# A nanobody against the immunity protein Imm1

This site on Imm1, an immunity protein from Streptoalloteichus, poses a problem of mixed chemistry. Aromatic rings, histidines and charged side chains sit close together on its strands, flanked by loops and a methionine-rich tail. A binder has to cover the greasy parts without stranding the polar ones.

Target sequence: MAHQLEVYYEFEHDDEPVVVATPEQAGEVLERMRAAYAGRRPVMAQVVIAGSTGFEHLHVGVDGEVGVVSFTGPAGGFHSLGDPAPGEVTFYYGGHNRELPANARVPLADVKHAMAEFLTSGGKRPSCLRWQPMAMM

Starting nanobody: QVQLVESGGGLVQAGGSLRLSCAASGSTSLIDSIGWYRQAPGKERELVAAIIYNLGKIYYADSVKGRFTISRDNAKNTVYLQMNSLKPEDTAVYYCAALNLSRSVYYWGQGTQVTVSS

The two are predicted to dock like this:
């Protein structure tokens, strides 16, 4: 079955999300996000499978040559895991700052691969990344 | 940050109904999703139903589709789980849980017991 993504990173997308039907389009959307927020702030998008009734969704963040990925599913939430780094990084989404551990940063190419895999798998957690669980309070 | 308080559990006969409530307080504008998990003794927690706030998308586990309905009242910051046609296998502690991406954490309530007798 061919799937599509709905991608949300601007307020207007609440009514008309960016539709991604191919891995190439996933990369193009991430480059568009990068360009739109260059020199301003890192930006994040929410990503779902169009028409899905499943709980799985991604948040993908872009900051120049790097980014972050968060996956949320029935078993919990996870962040990408890159090189060791202390502290936090912040991405803008939906009028709010979103804080993630700094070691969640991965190369932008890896964010593109993860988004493409989420598309082609129909919403499974991308296997091309290492993952760390979100904290539970 | 966020406090979650469940209520509405109890003892009910099979075929009966219960309505659970989850009242959220604190920094509730930062919740990205909220849902109900359940845990029976000796079992792992199971996601039962959830809402992804920004999209209004709703998830149900296969075991409860057609019997359970999740809903929310934005004015009260409350999420409900209407449980109909209850079965003994629905017996569990039901937890409200919320994902807050701003802090990269899940928040959990203390749970409310649901017991379904034959």
């Amino acid at each position: 079955m061919a799937h599509q993504l709905e991608v949300y990173y601007e307020f207007e997308h609440d009514d008309e999300p960016v539709v991604v039907a191919t891995p190439e389009q996933a990369g193009e959307v991430l480059e568009r996000m990068r360009a739109a927020y260059a020199g301003r702030r890192p930006v994040m998008a929410q990503v779902v499978i169009a028409g899905s009734t499943g709980f799985e969704h991604l948040h993908v963040g872009v900051d120049g040559e790097v980014g972050v990925v968060s996956f949320t599913g029935p078993a919990g939430g996870f962040h990408s895991l890159g090189d060791p780094a202390p502290g936090e990084v912040t991405f803008y989404y939906g009028g709010h700052n979103r804080e993630l551990p700094a070691n969640a940063r991965v190369p932008l190419a890896d964010v593109k691969h993860a988004m493409a895999e989420f598309l082609t798998s129909g919403g499974k957690r991308p296997s091309c990344l290492r993952w760390q669980p979100m904290a539970m309070m | 940050q966020v406090q979650l308080v469940e209520s509405g559990g109890g003892l009910v006969q099979a075929g009966g109904s219960l309505r659970l409530s989850c009242a959220a307080s604190g920094s509730t504008s930062l919740i990205d999703s909220i849902g109900w998990y359940r845990q029976a003794p000796g079992k792992e927690r199971e996601l039962v139903a959830a809402i992804i706030y920004n999209l209004g998308k709703i998830y149900y586990a296969d075991s409860v589709k057609g019997r359970f309905t999740i809903s929310r009242d934005n004015a009260k910051n409350t999420v409900y789980l209407q449980m109909n046609s209850l079965k003994p296998e629905d017996t569990a502690v039901y937890y409200c849980a919320a994902l807050n991406l701003s802090r990269s954490v899940y928040y959990w309530g203390q749970g409310t017991q649901v017991t379904v007798s034959s």

All structures and binding changes here were computed from modeled interfaces, and none was measured. Numbering is sequential along each chain rather than by an antibody scheme. Mutated residues always belong to the binder, and the partners they touch belong to the target. The starting nanobody was the first lead.

## Round 1: D32E, I52P, S102A, Y106W

Asp32 in CDR1 formed a salt bridge with target Arg98, and Ile52 in CDR2 lay against Phe55 and His57. In CDR3, Ser102 bonded to the backbone at Asn97 and Glu99, while Tyr106 paired its main chain with the tail.

This set was predicted to underperform the current lead by far. No reliable complex emerged, so the contacts offered no explanation.

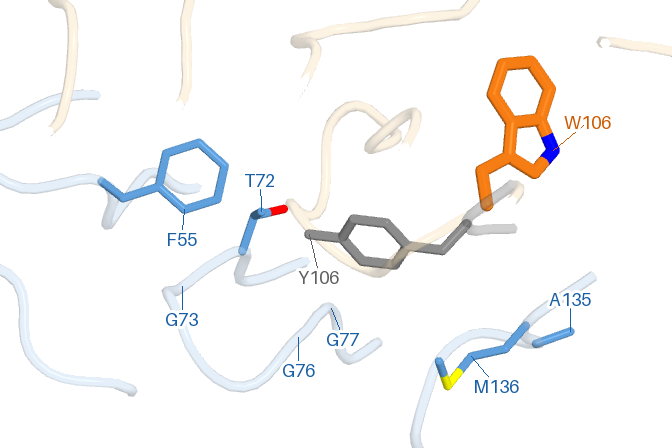
Y106W, overlaid on the earlier pose near Thr72, Gly76 and Ala135, with the old side chain gray, the new one orange and target residues blue. Here and below, any dashes link polar atoms that lie close in one sampled model; the text follows the consensus of the predictions, so the two can differ.

## Round 2: L30I, L99Q, L101F, Y107F

Leu30 in CDR1 touched target His96. In CDR3, Leu99 met Thr72 and Met134, Leu101 met His59, Arg98 and Met134, and Tyr107 met Met137.

For this variant, predicted binding deteriorated. Gln99 hydrogen-bonded to Thr72 and Phe101 additionally reached Met44, but Ile30 left His96 and Phe107 had no steady partner. Those peripheral losses may have outweighed the gains.

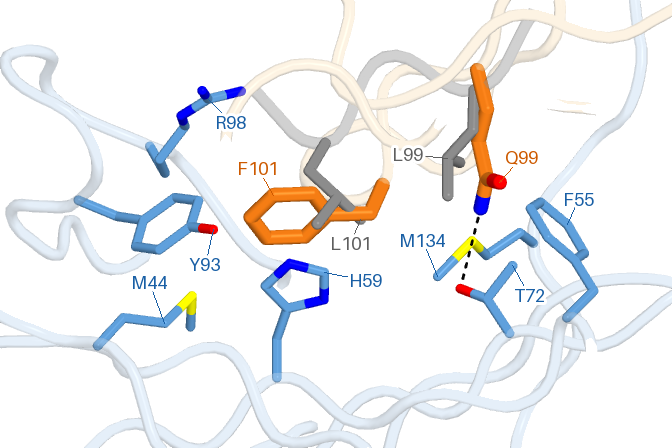
L101F and L99Q beside target Met44, Thr72, Arg98 and Met134.

## Round 3: S33Y, L101V, Y106M, Y107M

Ser33 in CDR1 rested on target Phe55, Leu101 lay against His59, Arg98 and Met134, and the two tyrosines followed the tail.

Modeling suggested that the binder lost affinity. Tyr33 added Thr72, and the methionines kept the tail contacts of the tyrosines. However, Val101 only grazed the target, Met106 lost Gly76, and framework Trp108 lost its backbone bond to Met137. Poorer packing along CDR3 was a plausible cause.

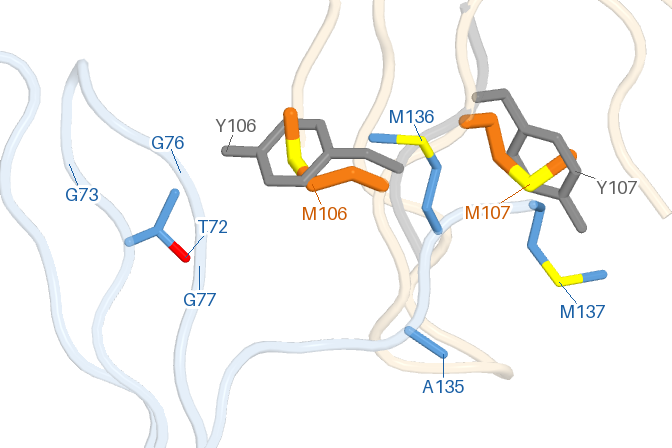
Y106M and Y107M beside target Gly76, Ala135 and Met137.

## Round 4: I52R, L101N, S104T, V105I

Ile52 and Leu101 provided nonpolar contacts around target His57 and His59. In CDR3, Ser104 hydrogen-bonded to His79, Glu99 and Ala135, and Val105 touched Ala135 and Met137.

With these mutations, the predicted hold loosened greatly, and the binder's placement became uncertain. Putting polar groups into two packing positions may have contributed.

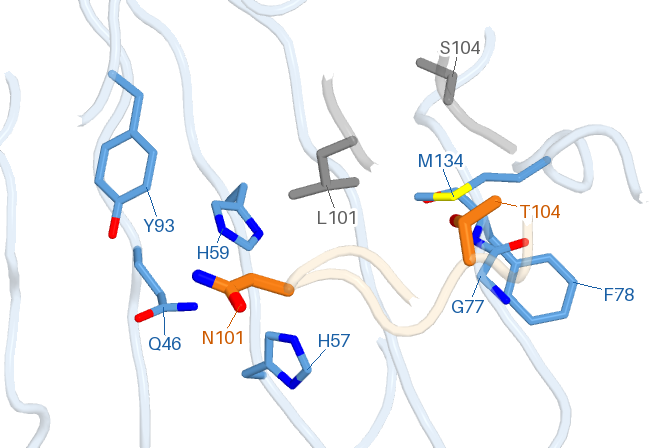
S104T and L101N, overlaid on the earlier pose near target His57, His59 and Tyr93.

## Round 5: D32Q, L55V, Y59F, Y107M

Asp32 paired with target Arg98, and Tyr107 touched Met137. In CDR2, Leu55 sat against Tyr8, Gln46 and Val48, while Tyr59 covered Gly54 and Phe55.

The changes were expected to make a far weaker binder, and no dependable pose was found. Glutamine could not have preserved the salt bridge, though that need not have been the cause.

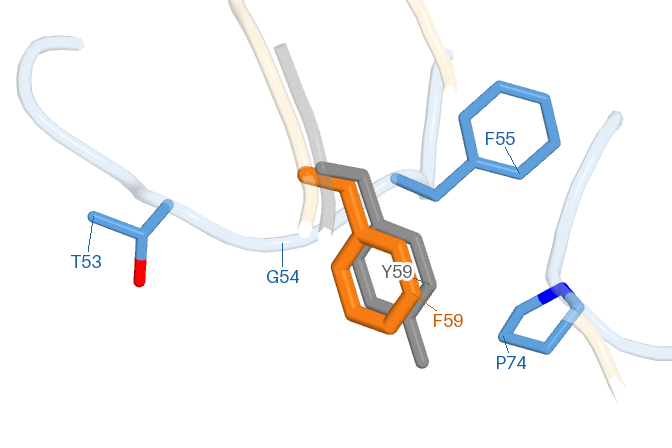
Y59F beside target Gly54, Phe55 and Pro74.

## Round 6: L30V, S33R, K57Y, L101P

Leu30 touched target His96, Ser33 touched Phe55, and Leu101 lay against His59, Arg98 and Met134. Lys57 in CDR2 hydrogen-bonded to the Ser52 backbone.

This set ranked far below the current lead in predicted binding, without a credible complex. Arginine might have crowded Phe55, or proline distorted CDR3, but neither idea could be checked.

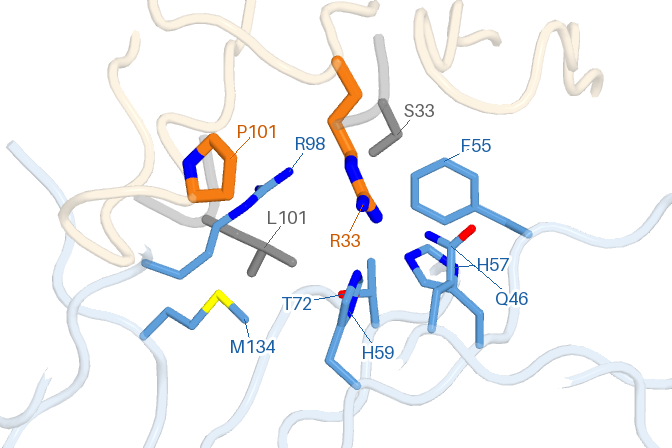
L101P and S33R near target Phe55, His59 and Arg98.

## Round 7: L55A, L99Q, L101T, S102A

Leu55 met target Tyr8, Gln46 and Val48, while Leu99 and Leu101 shared Met134. Ser102 bonded to the backbone at Asn97 and Glu99.

Predicted binding improved greatly, and this variant became the current lead, with all four mutations carried forward.

Gln99 hydrogen-bonded to Thr72 and Arg98 while still touching Met134. Thr101 settled against Tyr93, and Ala102 kept the main-chain bond to Glu99. Ala55 retained Tyr8 and Val48 and bonded to Gln46 through its backbone. The binder's Asp32 gained hydrogen bonds to His59 and Tyr93, although its Lys57 released Ser52.

The smaller side chains may have let the loops reseat into a better polar network. L99Q had also appeared in round 2, so it did not guarantee a gain.

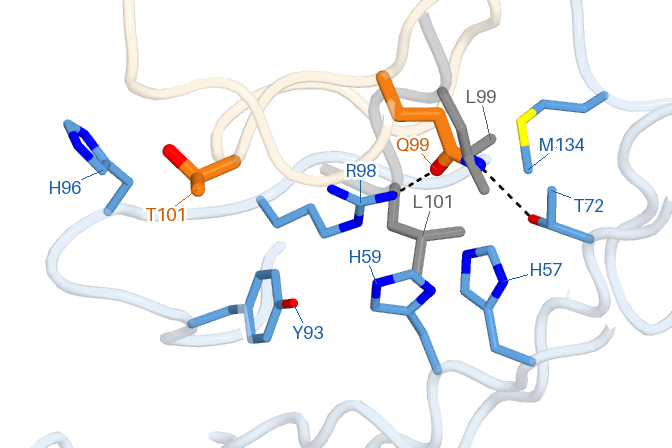
L101T and L99Q near target Thr72, Tyr93 and Arg98, with the old binder overlaid on the new pose.

## Round 8: N54P, Y59F, S104A, Y107E

Asn54 in CDR2 touched target Tyr8 and Gln46 and hydrogen-bonded to Tyr93. Ser104 bonded to His79, Arg98 and Glu99. Tyr59 covered Gly54 and Phe55, and Tyr107 touched Met137.

The model indicated a loss of affinity. Phe59 and Glu107 kept their partners, but Ala104 made only glancing contact, and Pro54 lay against Tyr8 and Asp14. Both Pro54 and the binder's Asp32 lacked the former bonds to Tyr93. Removing an amide and a hydroxyl probably weakened the polar network.

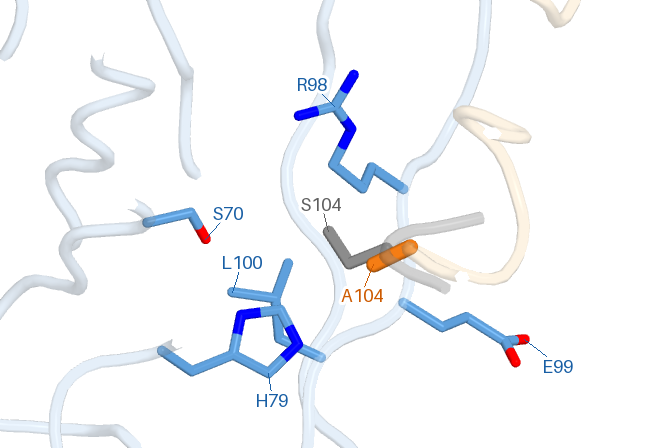
S104A beside target His79, Arg98 and Glu99.

## Round 9: N54D, A55I, K57R

Asn54 bonded to target Tyr93, and Ala55 touched Tyr8 and Val48. Lys57 now lay against Val48 and formed a salt bridge with Glu6.

The computed grip on Imm1 loosened. Ile55 kept Tyr8 and Val48, and Arg57 exchanged Glu6 for backbone bonds to Ile49 and Ser52. Asp54 held Tyr93, but the binder's Asp32 lost that partner while regaining Arg98. Two carboxylates may have competed for one tyrosine hydroxyl.

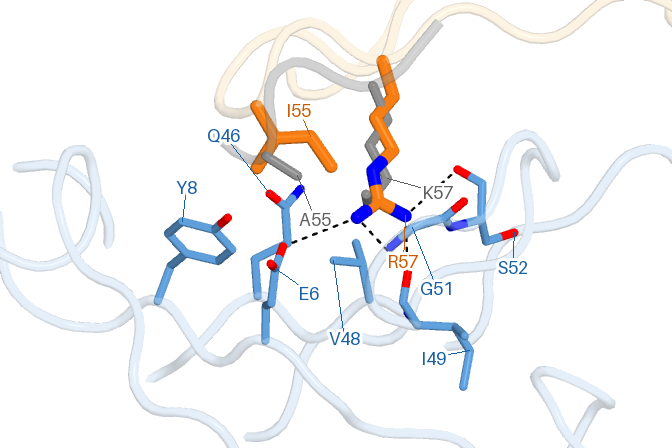
K57R and A55I beside target Tyr8, Val48, Ile49 and Ser52.

## Round 10: S33R, Y59G, Y106A

Ser33 and Tyr59 both touched target Phe55. Tyr106 leaned on Met134 and paired its backbone with Ala135 and Met137.

The variant was expected to bind far less well and could not be placed reliably. Removing two aromatic rings plausibly cost much of the packing.

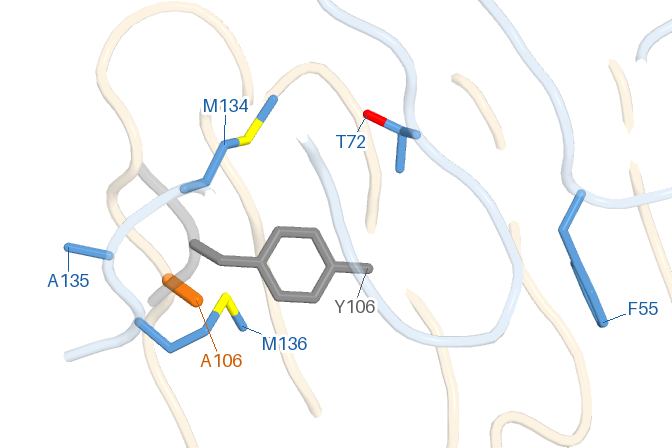
Y106A near target Met134, Ala135 and Met136.

## Round 11: D32S, I58G, Y106D

Asp32 hydrogen-bonded to target Gln46, His59 and Tyr93. Ile58 in CDR2 merely brushed Thr53, and Tyr106 lay along the tail.

Predicted binding fell far short of the current lead, with no trustworthy pose. Serine may have been too short for the polar cluster, and aspartate a poor neighbor for methionine.

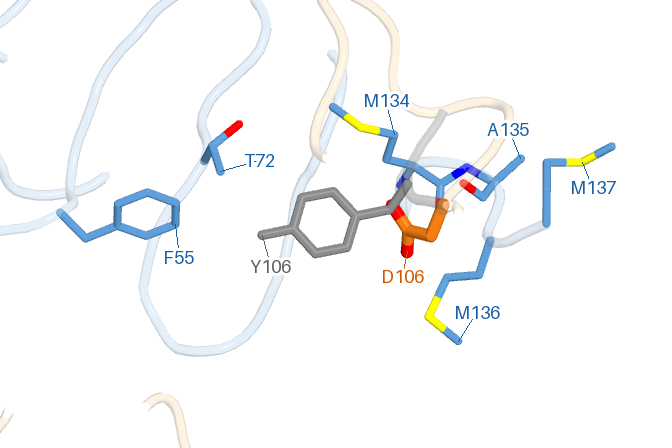
Y106D, overlaid on the earlier pose near target Met134, Ala135 and Met137.

## Round 12: D32N, A55L, T101L, A102S

Asp32 and Thr101 both met target Tyr93, Ala55 touched Tyr8 and Val48, and Ala102 paired with the Glu99 backbone.

Binding deteriorated sharply in the prediction. Leu101 and Ser102 kept those partners, but Leu55 touched Tyr8 and Gln46 without reaching Val48. Asn32 bonded to Gln46 and His57, abandoning His59 and Tyr93. The lost charge may have mattered, although three simultaneous reversions clouded that reading.

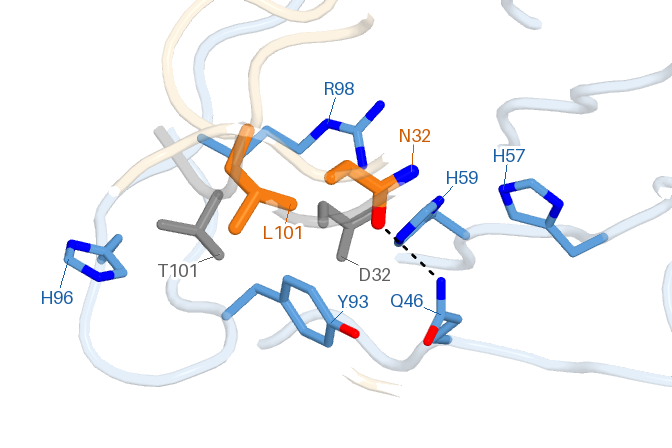
D32N and T101L near target Gln46, His57 and Tyr93.

## Round 13: A55I, K57R, T101L

Ala55 touched target Tyr8 and Val48, Lys57 paired with Glu6, and Thr101 rested on Tyr93.

Modeling suggested a gain in affinity, and these three mutations passed into the new lead.

Ile55 kept Tyr8 and Val48. Arg57 lay along Val48, Ser52 and Thr53 and bonded to the Ile49 and Ser52 backbone, as suits a long side chain with several hydrogen-bond donors. Leu101 reached His96 as well as Tyr93. The binder's Asp32 recovered its Arg98 salt bridge while keeping His59 and Tyr93.

Round 9 had shared A55I and K57R, so the difference lay in keeping Asn54, introducing Leu101, or both.

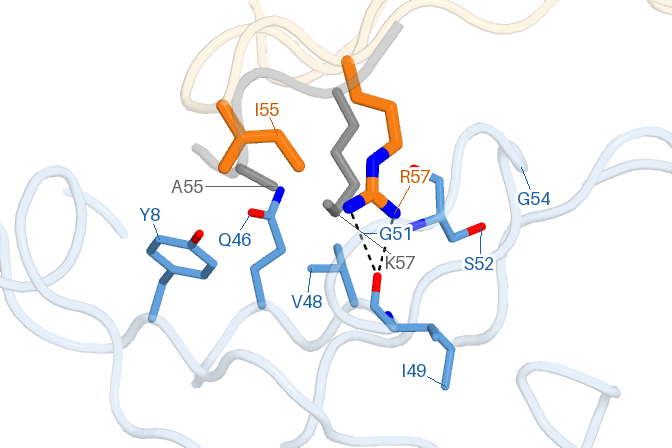
K57R and A55I near target Tyr8, Val48, Ile49 and Ser52.

## Round 14: D32T, S33G, L101T, R103S

Asp32 linked target His59, Tyr93 and Arg98, Ser33 touched Phe55, and Leu101 covered Tyr93 and His96. Arg103 in CDR3 was only marginally engaged.

The predicted hold slackened drastically. Thr32 just skimmed Tyr93, and the other new residues had no stable partners. Thr101 had reached Tyr93 in round 7, so its detachment probably reflected the accompanying changes or the altered background.

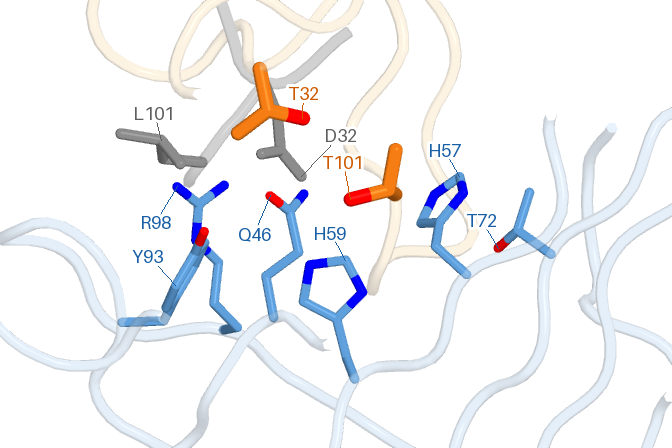
L101T and D32T near target His59, Tyr93 and Arg98, with the old binder overlaid on the new pose.

## Round 15: R57K, Q99L, A102S

Arg57 gripped the target backbone at Ile49 and Ser52, Gln99 bridged Thr72 and Arg98, and Ala102 paired with Glu99.

These reversions were expected to weaken binding greatly. Lys57 and Ser102 made only faint contact, Leu99 touched Thr72 and Met134 without hydrogen bonds, and the binder's Asp32 lost Tyr93. The three replaced residues had probably supported the pose together.

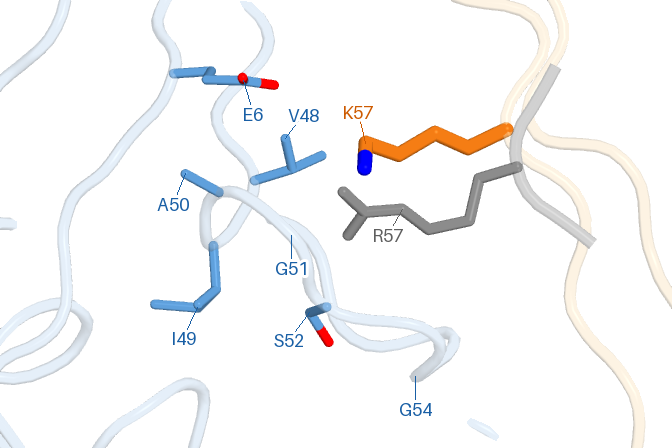
R57K beside target Val48, Ile49 and Ser52.

## Round 16: N54D, Y59T, L101H, R103Y

Asn54 bonded to target Gln46, Tyr59 covered Gly54, Phe55 and Pro74, and Leu101 met Tyr93 and His96. Arg103 had little contact.

The set was computed to underperform the current lead by a wide margin. With no convincing complex, the cause remained unresolved.

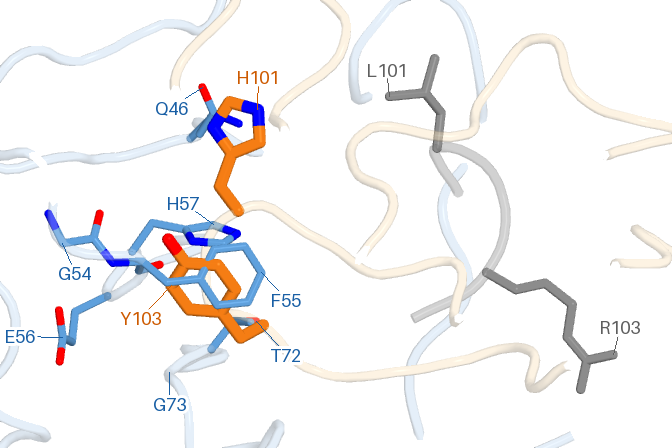
L101H and R103Y, overlaid on the earlier pose near target Phe55, His57 and Thr72.

## Round 17: R57M, L101I, Y107F

Arg57 bonded to the target backbone at Ile49 and Ser52, Leu101 covered Tyr93 and His96, and Tyr107 touched Met137.

Predicted binding worsened greatly. Phe107 kept Met137, but Met57, lacking side-chain donors, only touched Ser52. Ile101 shifted to His59 and Met134, and the binder's Asp32 lost His59 and Tyr93. Even a leucine isomer may have disturbed that cluster.

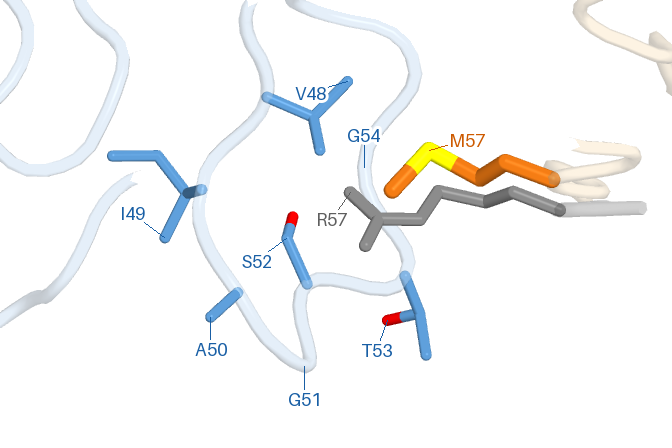
R57M beside target Val48, Ile49 and Ser52.

## Round 18: D32H, Y59H, R103K, S104P

Asp32 linked target His59, Tyr93 and Arg98, and Tyr59 covered Gly54, Phe55 and Pro74. Arg103 grazed the surface, while Ser104 bonded to His79, Arg98 and Glu99.

The model pointed to a large loss of affinity. Lys103 gained a salt bridge to Glu99, and the binder's new His59 bonded to the Thr53 backbone. However, His32 gave up Tyr93 and Arg98, and Pro104 offered packing without hydrogen bonds. The new polar contacts apparently could not replace the old ones.

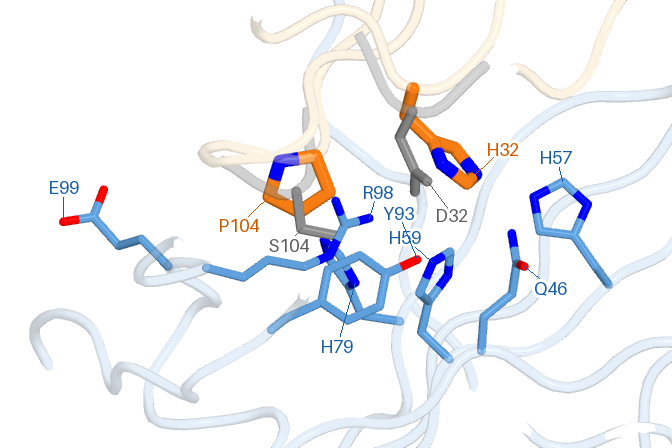
S104P and D32H near target His57, His79, Arg98 and Glu99.

## The final design

The best design came from round 13 and differed from the start by L55I, K57R, L99Q and S102A. Its interface was modeled with confidence, and its predicted binding was far better than that of the starting nanobody.

Final sequence: QVQLVESGGGLVQAGGSLRLSCAASGSTSLIDSIGWYRQAPGKERELVAAIIYNIGRIYYADSVKGRFTISRDNAKNTVYLQMNSLKPEDTAVYYCAAQNLARSVYYWGQGTQVTVSS

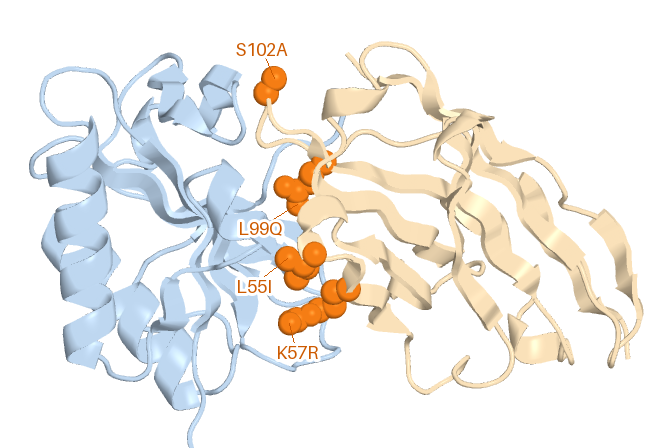
The final complex, with the target pale blue, the binder pale orange and side chains that differ from the start as orange spheres.

## What Imm1 wants from a binder

Because mutations always came in groups, these preferences remain inferences. The predictions favored a short carboxylate at binder position 32, linking target His59, Tyr93 and Arg98. Every set that replaced it fared far worse. Nearby, they favored Gln99 to bridge Thr72 and Arg98, and the hydroxyl-bearing Ser104 to bond with His79, Arg98 and Glu99. Leucine at 101 suited Tyr93 and His96, though threonine also served in one lead, and alanine sufficed for the backbone contact at 102.

In CDR2, the predictions favored a neutral Asn54, a nonpolar residue at 55 against target Tyr8 and Val48, and Arg57 donating to the Ile49 and Ser52 backbone. Target Phe55 was best covered by the binder's small Ser33 together with Leu47, Ala50, Ile52 and Tyr59. Binder residues 105 to 108 supplied hydrophobic and aromatic packing and backbone pairing along the methionine-rich tail.

The predictions argued against sets that removed the charge at 32, added one at 54, put bulk at 33, stripped the rings from 59 or 106, or introduced proline into the contacting loops.